Biochemist: The target is an AdoMet activation domain-containing protein: MELNVDEALRYLGIGGQAAESIRASVAAVADKLTAAIQPRYTYRMCSLQKTEAGFLLPEAELVLPGADAAKMLEQCDQAVLMACTLGTQFEALLRREQARDMSRAVILAACGSAWVEAGCDQVEQELARCLPNRYRTDRFSPGYGDLPLSLQPKICAALDTQRRLGLYVTESYLMNPSKSVTAIIGLSDWPQMARIRGCAYCSMRETCKLRVGGKHCGN

The starting minibinder is: MTEEEEEEEEEEEEEEELRKQYPEFFDQMDAVMEKFKGLSPKGRRQARRILVEFLKEQMEWRKRNQ

A model of the two together, with the target as the first chain:
């Protein structure tokens, strides 16, 4: 599992023309982060049933309503629920950097976003190895499109994230620890194309900013 | 008005209110932003968002410990 420095630069909104000193700082912070902290994750395979209320995942007692989930899952017969976090150790590291060097803390926050996404990519690599004949949708999360953010606690409960990862959801639907992702991946026997578009499409973009420090949940 | 322009306006309004409440933090933030002035305008905006998130996390922590 590797942290992509270009991904961290993208979280800083850098279009590839970064000053050399900034890139060196990002790489140095990334090296320290990856040496100190590993993303932790859990995922669960669920059946997928179309109903009037949306797509039901019976094993999780979870219904995915709305048009965006319907488009994403229309050819799928299973879905994977997943969560990934850098944990409270990252929160402690970030707080220490905030006290010592706030500019480095900004870089660390961006590296953290890229690092948690590397954990999500690792889940997909595991799924590809275990299910080589199945096609996966893009990852999508509560708050993207018309998928309600209120699903966040239900996904965490279905994955037992508090016990497994130390990850829980506040009453305002924020995740703690903050460098955390929940996601849904549809499984199909048919090739899948990207269907959910960026933050301009997402009705919950303000909430996404509060949780991940970016414009949307990993896309 | 583009979505990007609307988002920027909302952020500017929020920052003005927070600056009134936390002037010392925003003095520190302004000093930190000098280290990022070599970034594009989009990159500088993202760095400011991250710094404002740090403040908001401190506000939440303080509320829990009152």
């Amino acid at each position: 599992m590797e942290l992509n420095v270009d991904e961290a630069l993208r979280y800083l909104g850098i279009g590839g023309q970064a000053a050399e000193s900034i890139r060196a700082s990002v790489a140095a912070v990334a090296d320290k982060l990856t040496a100190a902290i590993q993303p932790r994750y859990t995922y669960r395979m669920c059946s997928l049933q179309k109903t009037e209320a949306g797509f039901l995942l019976p094993e999780a007692e979870l219904v995915l309503p709305g048009a965006d989930a319907a488009k994403m899952l229309e050819q799928c017969d299973q879905a994977v629920l997943m969560a990934c976090t850098l944990g409270t150790q990252f929160e402690a590291l970030l707080r220490r950097e905030q006290a010592r060097d706030m500019s480095r803390a900004v870089i660390l926050a961006a590296c953290g976003s890229a690092w948690v996404e590397a954990g999500c990519d690792q889940v997909e690599q595991e799924l590809a190895r275990c299910l080589p004949n199945r096609y996966r949708t893009d990852r999508f999360s509560p708050g993207y499109g018309d998928l309600p953010l209120s699903l966040q606690p239900k996904i965490c409960a279905a994955l037992d994230t508090q016990r497994r990862l130390g990850l829980y959801v506040t009453e305002s639907y924020l995740m703690n620890p903050s460098k955390s992702v929940t996601a849904i991946i549809g499984l199909s026997d048919w090739p899948q194309m990207a269907r959910i578009r960026g933050c301009a499409y997402c009705s919950m973009r303000e909430t996404c900013k509060l949780r991940v420090g970016g414009k949307h949940c990993g896309n | 008005m583009t979505e990007e322009e609307e988002e920027e306006e909302e952020e500017e309004e929020e920052e003005e209110e927070l600056r009134k409440q936390y002037p010392e933090f925003f003095d520190q933030m302004d000093a930190v932003m000098e280290k990022f002035k070599g970034l594009s305008p989009k990159g500088r905006r993202q760095a400011r968002r991250i710094l404002v998130e740090f403040l908001k996390e401190q506000m939440e922590w303080r509320k829990r410990n009152q």

All structures and binding outcomes here are predicted from modeled complexes, not measured.

The first trial makes binder swaps V32A, S40P and K42R. V32 rests against target M102 and S103, S40 hydrogen-bonds to target G13's backbone, and K42 has no steady partner. Is this an upgrade?

Structural biologist: Yes, a predicted upgrade, and it becomes the working design. The binder shifts: A32 keeps target M102 and makes a backbone hydrogen bond to target S103, F25 reaches target M102, and Q58 hydrogen-bonds to target Q98. P40 and R42 make little contact. The smaller alanine may allow closer seating, but no swap is isolated.

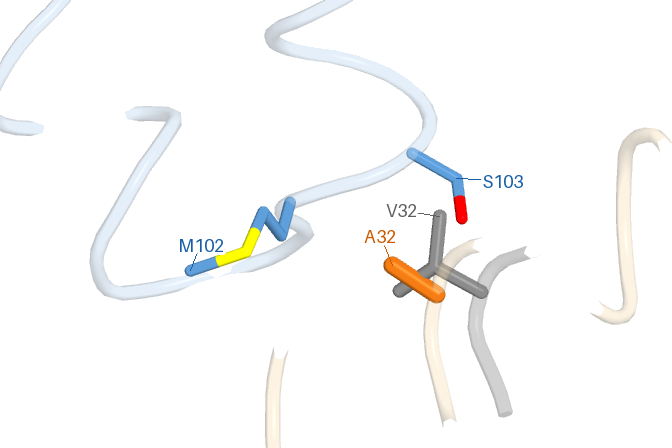
V32A beside target M102 and S103, with the old side chain gray, the new one orange and target residues blue. Throughout, dashed lines are the polar contacts of just the one model drawn; the discussion ignores those that don't recur across predictions.

Biochemist: Binder F25 touches target M102, while F54, in helix 3, lies against target L94, Q98, A105, V106 and A109. How do F25D and F54Q affect the favorability of binding?

Structural biologist: It drops sharply in the prediction, leaving no reliable placement. Polar replacements probably cover this largely hydrophobic patch poorly.

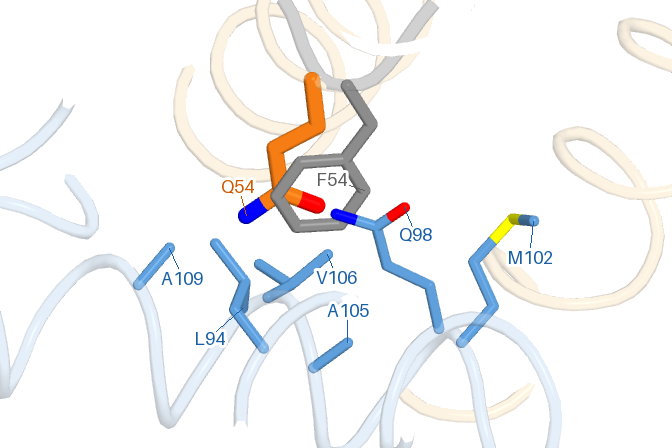
F54Q overlaid on the earlier pose, near target L94, Q98 and V106.

Biochemist: What do F25L and F54L do to the complex's strength, together with F36Y, whose phenylalanine meets target S103, V106 and I107?

Structural biologist: They are expected to weaken it greatly, and the binder's position becomes uncertain. Leucine may not fill a ring's space, or tyrosine's hydroxyl may resist burial.

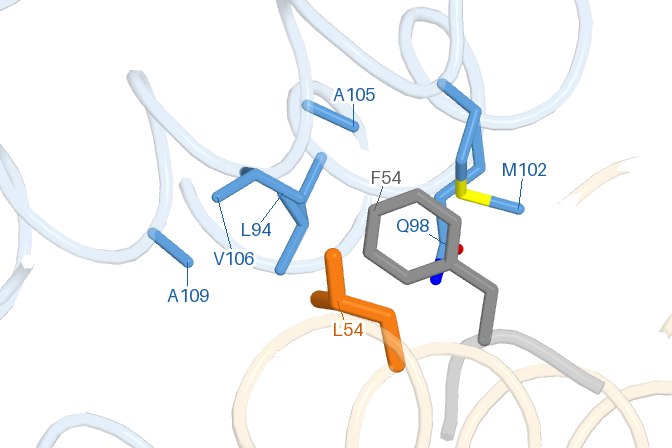
F54L among target L94, M102, V106 and A109.

Biochemist: Binder loop residue L39 touches target I14, and E60 grazes target L174. Do L39F and E60R make a better binder?

Structural biologist: Yes, by prediction, and both carry forward. F39 spans target I14 and I22, while R60 still only grazes its neighbor. Binder P40 now meets target I14, and G43 forms a backbone hydrogen bond with target G13. The larger ring plausibly buries more hydrophobic surface.

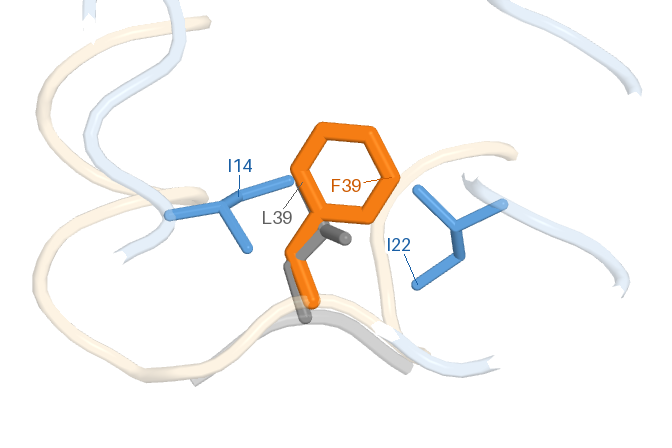
L39F near target I14 and I22, with the old binder overlaid on the new pose.

Biochemist: Are A32Q, R42Q, I50L and E53H an upgrade? A32 sits against target M102 and S103, R42 brushes target L12 and G13, I50 contacts target V106, and E53 has no steady partner.

Structural biologist: No, a large predicted downgrade, without a dependable placement. Glutamine may crowd the close approach at binder position 32, though the other swaps could contribute.

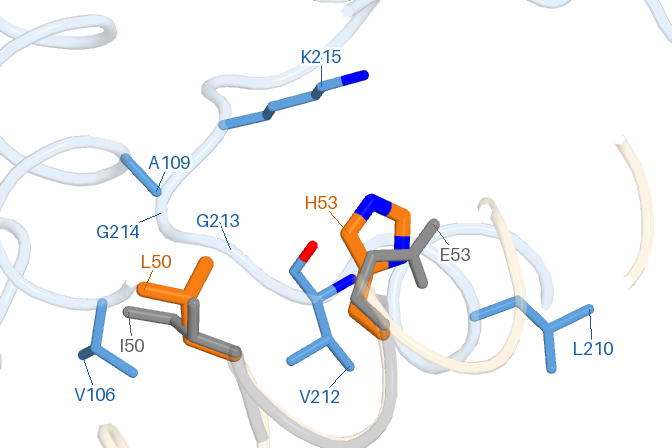
I50L and E53H overlaid on the earlier pose, near target V106, A109 and L210.

Biochemist: With those same starting contacts, how do just R42V and I50L affect binding favorability?

Structural biologist: Predicted favorability falls steeply. V42 brushes target G13 and L50 retains target V106, but binder G43 loses its backbone bond to target G13. A disturbed start to helix 3 is one possible cause.

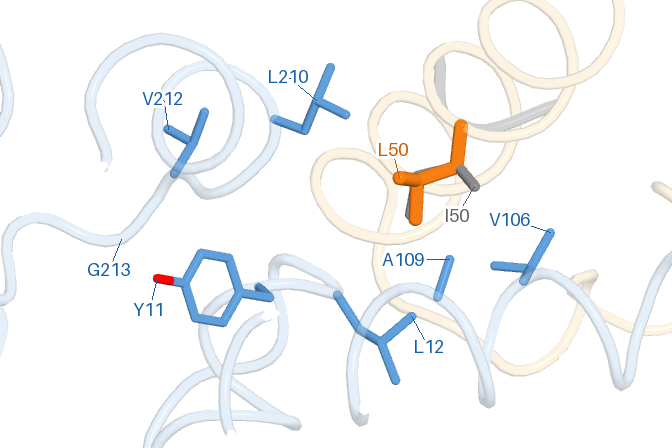
I50L near target Y11, L12 and V106.

Biochemist: What do R42E, A47K and F54L do to the complex's strength? R42 skims target L12 and G13, A47 skims target V106, and F54 covers the patch around target A105.

Structural biologist: They weaken it severely in the model, and no clear arrangement emerges. A charge beside target V106 and the loss of the ring could both be costly.

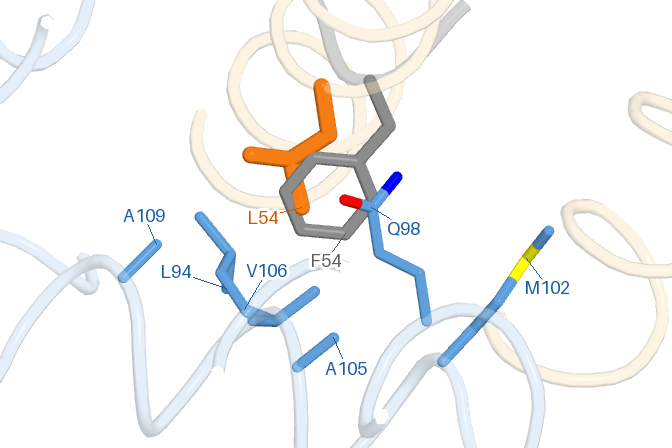
F54L beside target L94, Q98, A105 and V106.

Biochemist: Binder F25 contacts target M102, and F39 contacts target I14 and I22. Do F25D and F39D make a better binder?

Structural biologist: No, a much worse one is predicted, sitting differently on the target. D25 hydrogen-bonds to target Q98, and D39 has no lasting contact. That polar bond probably cannot repay the lost hydrophobic burial.

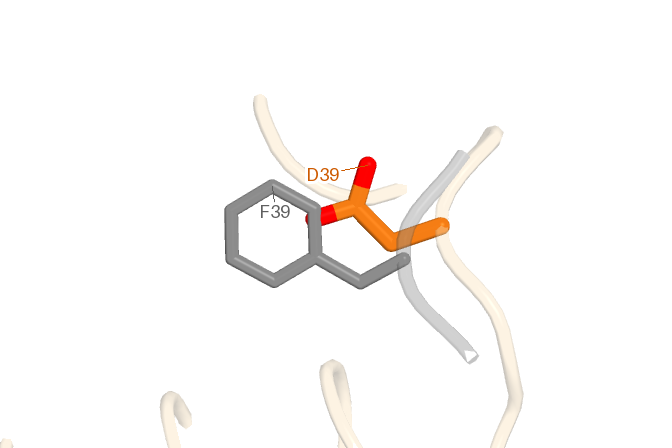
F39D with the old binder overlaid on the new pose and no target residue near enough to draw.

Biochemist: Are A47F and E57T an upgrade? A47 lightly contacts target V106, and E57 lightly contacts target S178.

Structural biologist: No, a large computed downgrade, with no trustworthy placement. As with lysine earlier, binder position 47 may lack room for a big side chain.

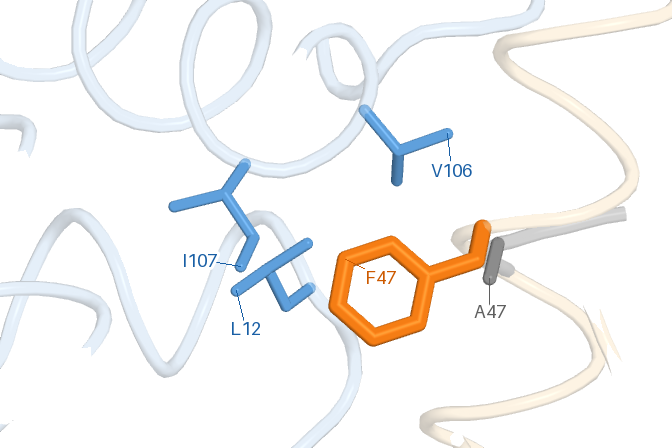
A47F overlaid on the earlier pose, near target L12, V106 and I107.

Biochemist: How do E3W, A32S and R49I affect binding favorability? E3 has no steady partner now, A32 meets target M102 and S103, and R49 leans on target V212.

Structural biologist: It is predicted to go down. W3 reaches target A200 and R205, but S32 only skims its neighbors, I49 disengages, and binder Q46 loses its hydrogen bond to target Y11's backbone. The losses apparently outweigh the gain on helix 1.

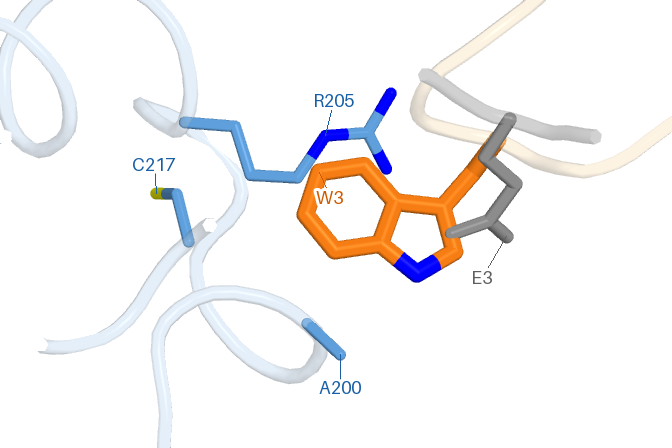
E3W near target A200, R205 and C217.

Biochemist: What do M29F, F36L, R44Q and E57K do to the complex's strength? M29 grazes target M102, F36 lies against target S103 and V106, R44 has no steady partner, and E57 grazes target S178.

Structural biologist: They strengthen the modeled complex and join the working design. K57 forms a salt bridge with target E91 and a hydrogen bond with target S178, while the other swapped positions contact much what they did. The binder shifts, so K35 pairs with target D101 and F39 adds target L12 and I107, although G43 loses its backbone bond. Complementing the target's negative charge likely helps, but the credit cannot be divided.

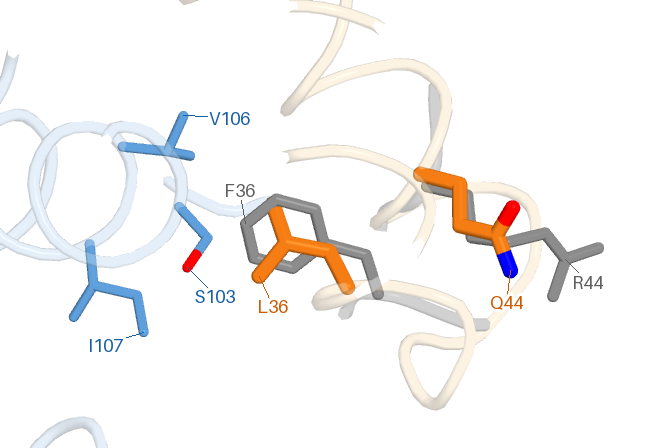
F36L and R44Q with target S103, V106 and I107.

Biochemist: Do R42L, Q46F and I50L make a better binder? R42 now hydrogen-bonds to target G13's backbone, Q46 bonds to target Y11's backbone and touches target L12 and G13, and I50 meets target V106.

Structural biologist: No, a worse one by prediction. L42 touches target G13 and F46 touches target L12, G13 and L210, but neither makes the old hydrogen bond. L50 only brushes target L12 and V106. Lost polarity or a looser fit at position 50 might be responsible.

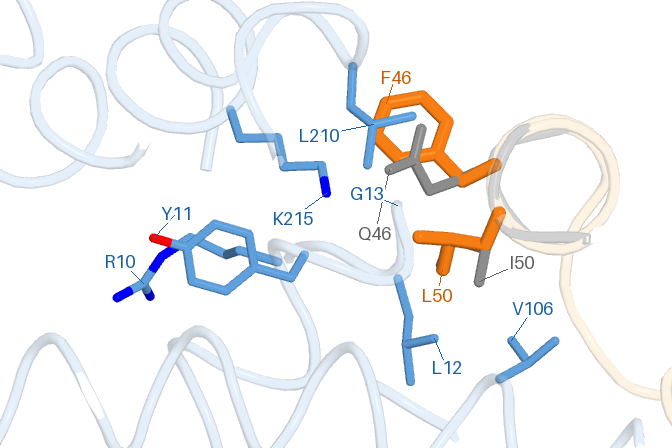
Q46F and I50L near target Y11, L12, V106 and L210.

Biochemist: Are E12Q, F39L, R42K and Q46M an upgrade? E12 has no steady partner, F39 nestles among target L12, I14, I22 and I107, and R42 and Q46 make those bonds to the target backbone.

Structural biologist: No, a predicted downgrade. L39 keeps only target I14 and I22, K42 and M46 make glancing contacts, Q12 stays unengaged, and binder R60 leaves target L174. Leucine may underfill the hydrophobic site.

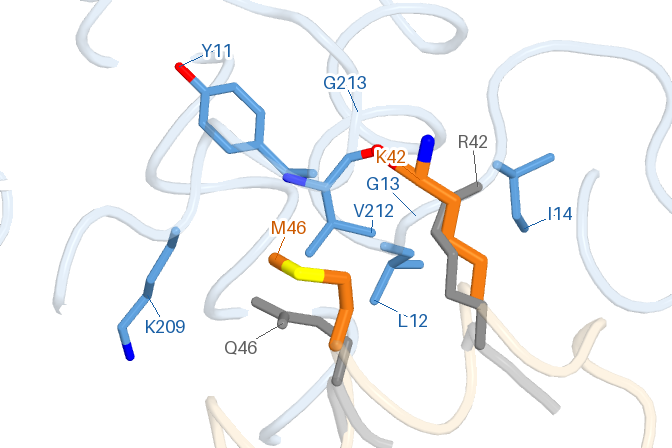
Q46M and R42K near target Y11, L12, G13 and I14.

Biochemist: How do Q28I, F39V, R42D and R60L affect binding favorability? Q28 touches target M102, F39 fills that hydrophobic site, R42 bonds to target G13, and R60 rests on target L174.

Structural biologist: Computed favorability plunges, and the placement is unresolved. Valine is probably too small at position 39, and aspartate may suit the target's backbone carbonyls poorly.

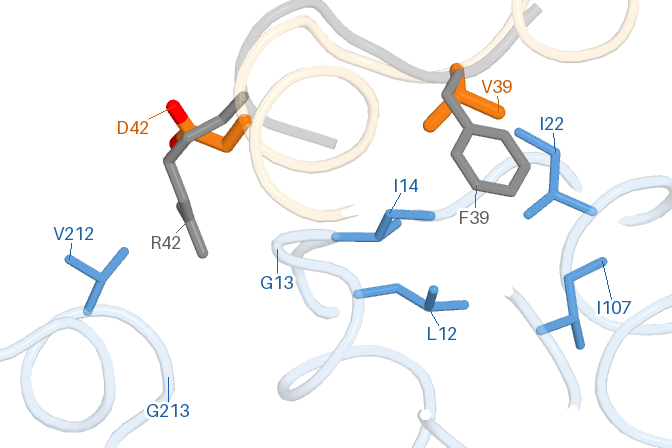
F39V and R42D overlaid on the earlier pose, near target G13, I14, I22 and I107.

Biochemist: What do Y22V, A32V and P40S do to the complex's strength? Binder Y22 has no steady partner, A32 meets target M102 and S103, and P40 meets target I14.

Structural biologist: They are predicted to weaken it greatly. V22 stays unengaged, V32 keeps only target M102, and S40 bonds to target G13's backbone. The binder shifts, separating F25 from target M102 and K35 from target D101 and S103. Valine's bulk may displace helix 2, or the loop may need proline's rigidity.

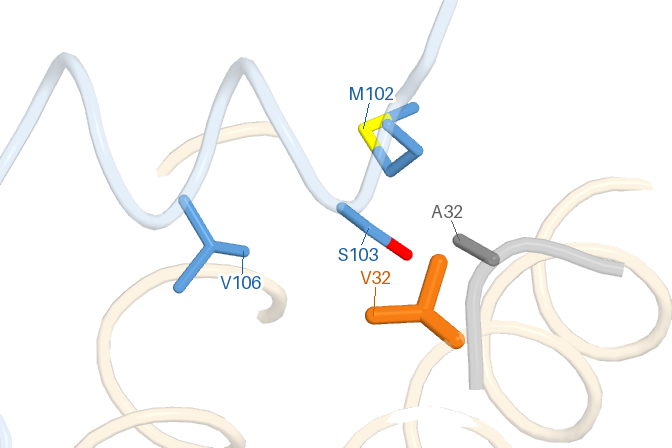
A32V beside target M102, S103 and V106.

Biochemist: Do E6L, R42K and Q46M make a better binder? E6 has no steady partner, while R42 and Q46 bond to the backbone of target G13 and Y11, respectively.

Structural biologist: No, predicted binding is about the same, so the working design stays. L6 is unengaged, K42 rests on target G13, and M46 on target L12 and G13. Those hydrogen bonds therefore seem dispensable, which points toward F39L as the liability in the earlier trial sharing R42K and Q46M.

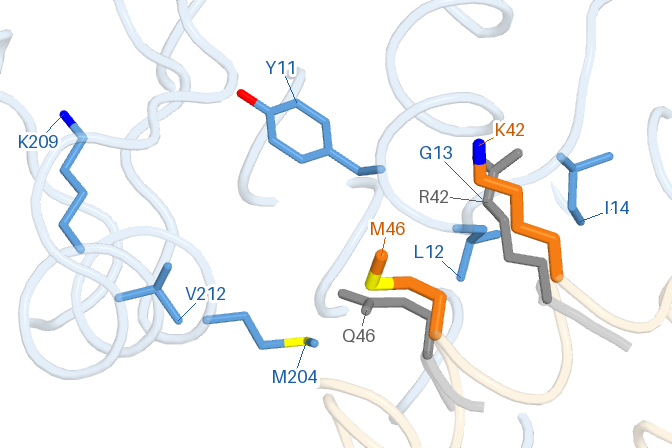
Q46M and R42K beside target Y11, L12 and G13.

Biochemist: Are F39E and P40S an upgrade? F39 contacts target L12, I14, I22 and I107, and P40 contacts target I14.

Structural biologist: No, a large predicted downgrade, with no settled arrangement. Burying a carboxylate among those hydrocarbon side chains is probably costly.

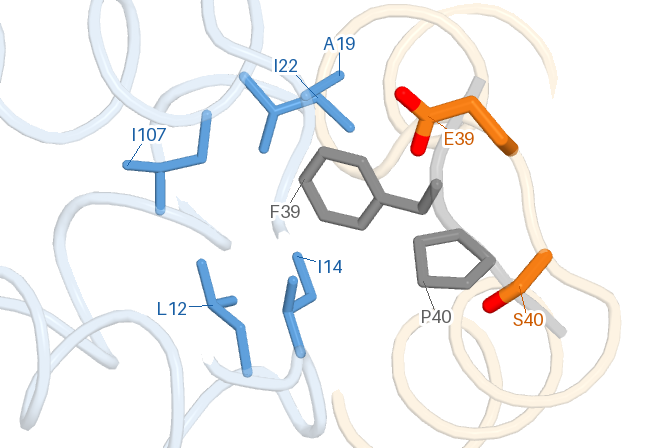
F39E and P40S overlaid on the earlier pose, near target L12, I14, I22 and I107.

Biochemist: How do L36F, F39D and R42E affect binding favorability? L36 touches target S103 and V106, F39 occupies the same site, and R42 bonds to target G13.

Structural biologist: It falls sharply in the model, which cannot place the binder reliably. Earlier working designs tolerate F36, so the new acidic residues are the likelier cause.

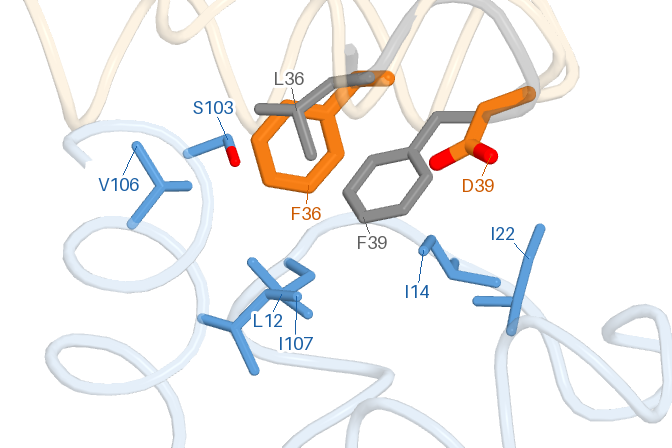
F39D and L36F overlaid on the earlier pose, near target I14, I22, S103 and V106.

Biochemist: Which design comes out best overall?

Structural biologist: The one carrying M29F, V32A, F36L, L39F, S40P, K42R, R44Q, E57K and E60R. It has a confidently modeled interface and is predicted to bind far better than the start: MTEEEEEEEEEEEEEEELRKQYPEFFDQFDAAMEKLKGFPPRGQRQARRILVEFLKKQMRWRKRNQ

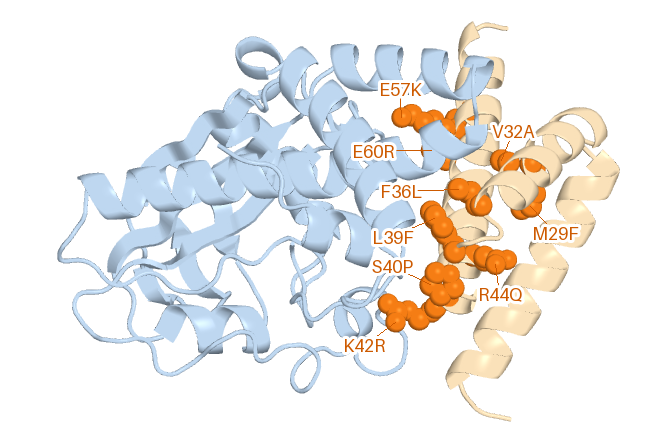
The final complex, with the target pale blue, the binder pale orange and changed side chains as orange spheres.

Biochemist: What does this target want from a binder?

Structural biologist: The predictions favor aromatic anchors: binder F39 among target L12, I14, I22 and I107, and F54 on the helical surface from target L94 to A109. Between them, binder F25, L36, I50 and L51 give hydrophobic cover around target M102 and V106. They also favor small alanines at binder positions 32 and 47, proline at 40, and lysines at 35 and 57 facing target D101 and E91. Arginine or lysine appears acceptable at 42, and glutamine or methionine at 46.

They disfavor smaller or polar anchors, acids at 25, 39 or 42, and bulk at 32 or 47, and every variant with I50L fares worse. Because the swaps come in groups, each single-position preference remains an inference.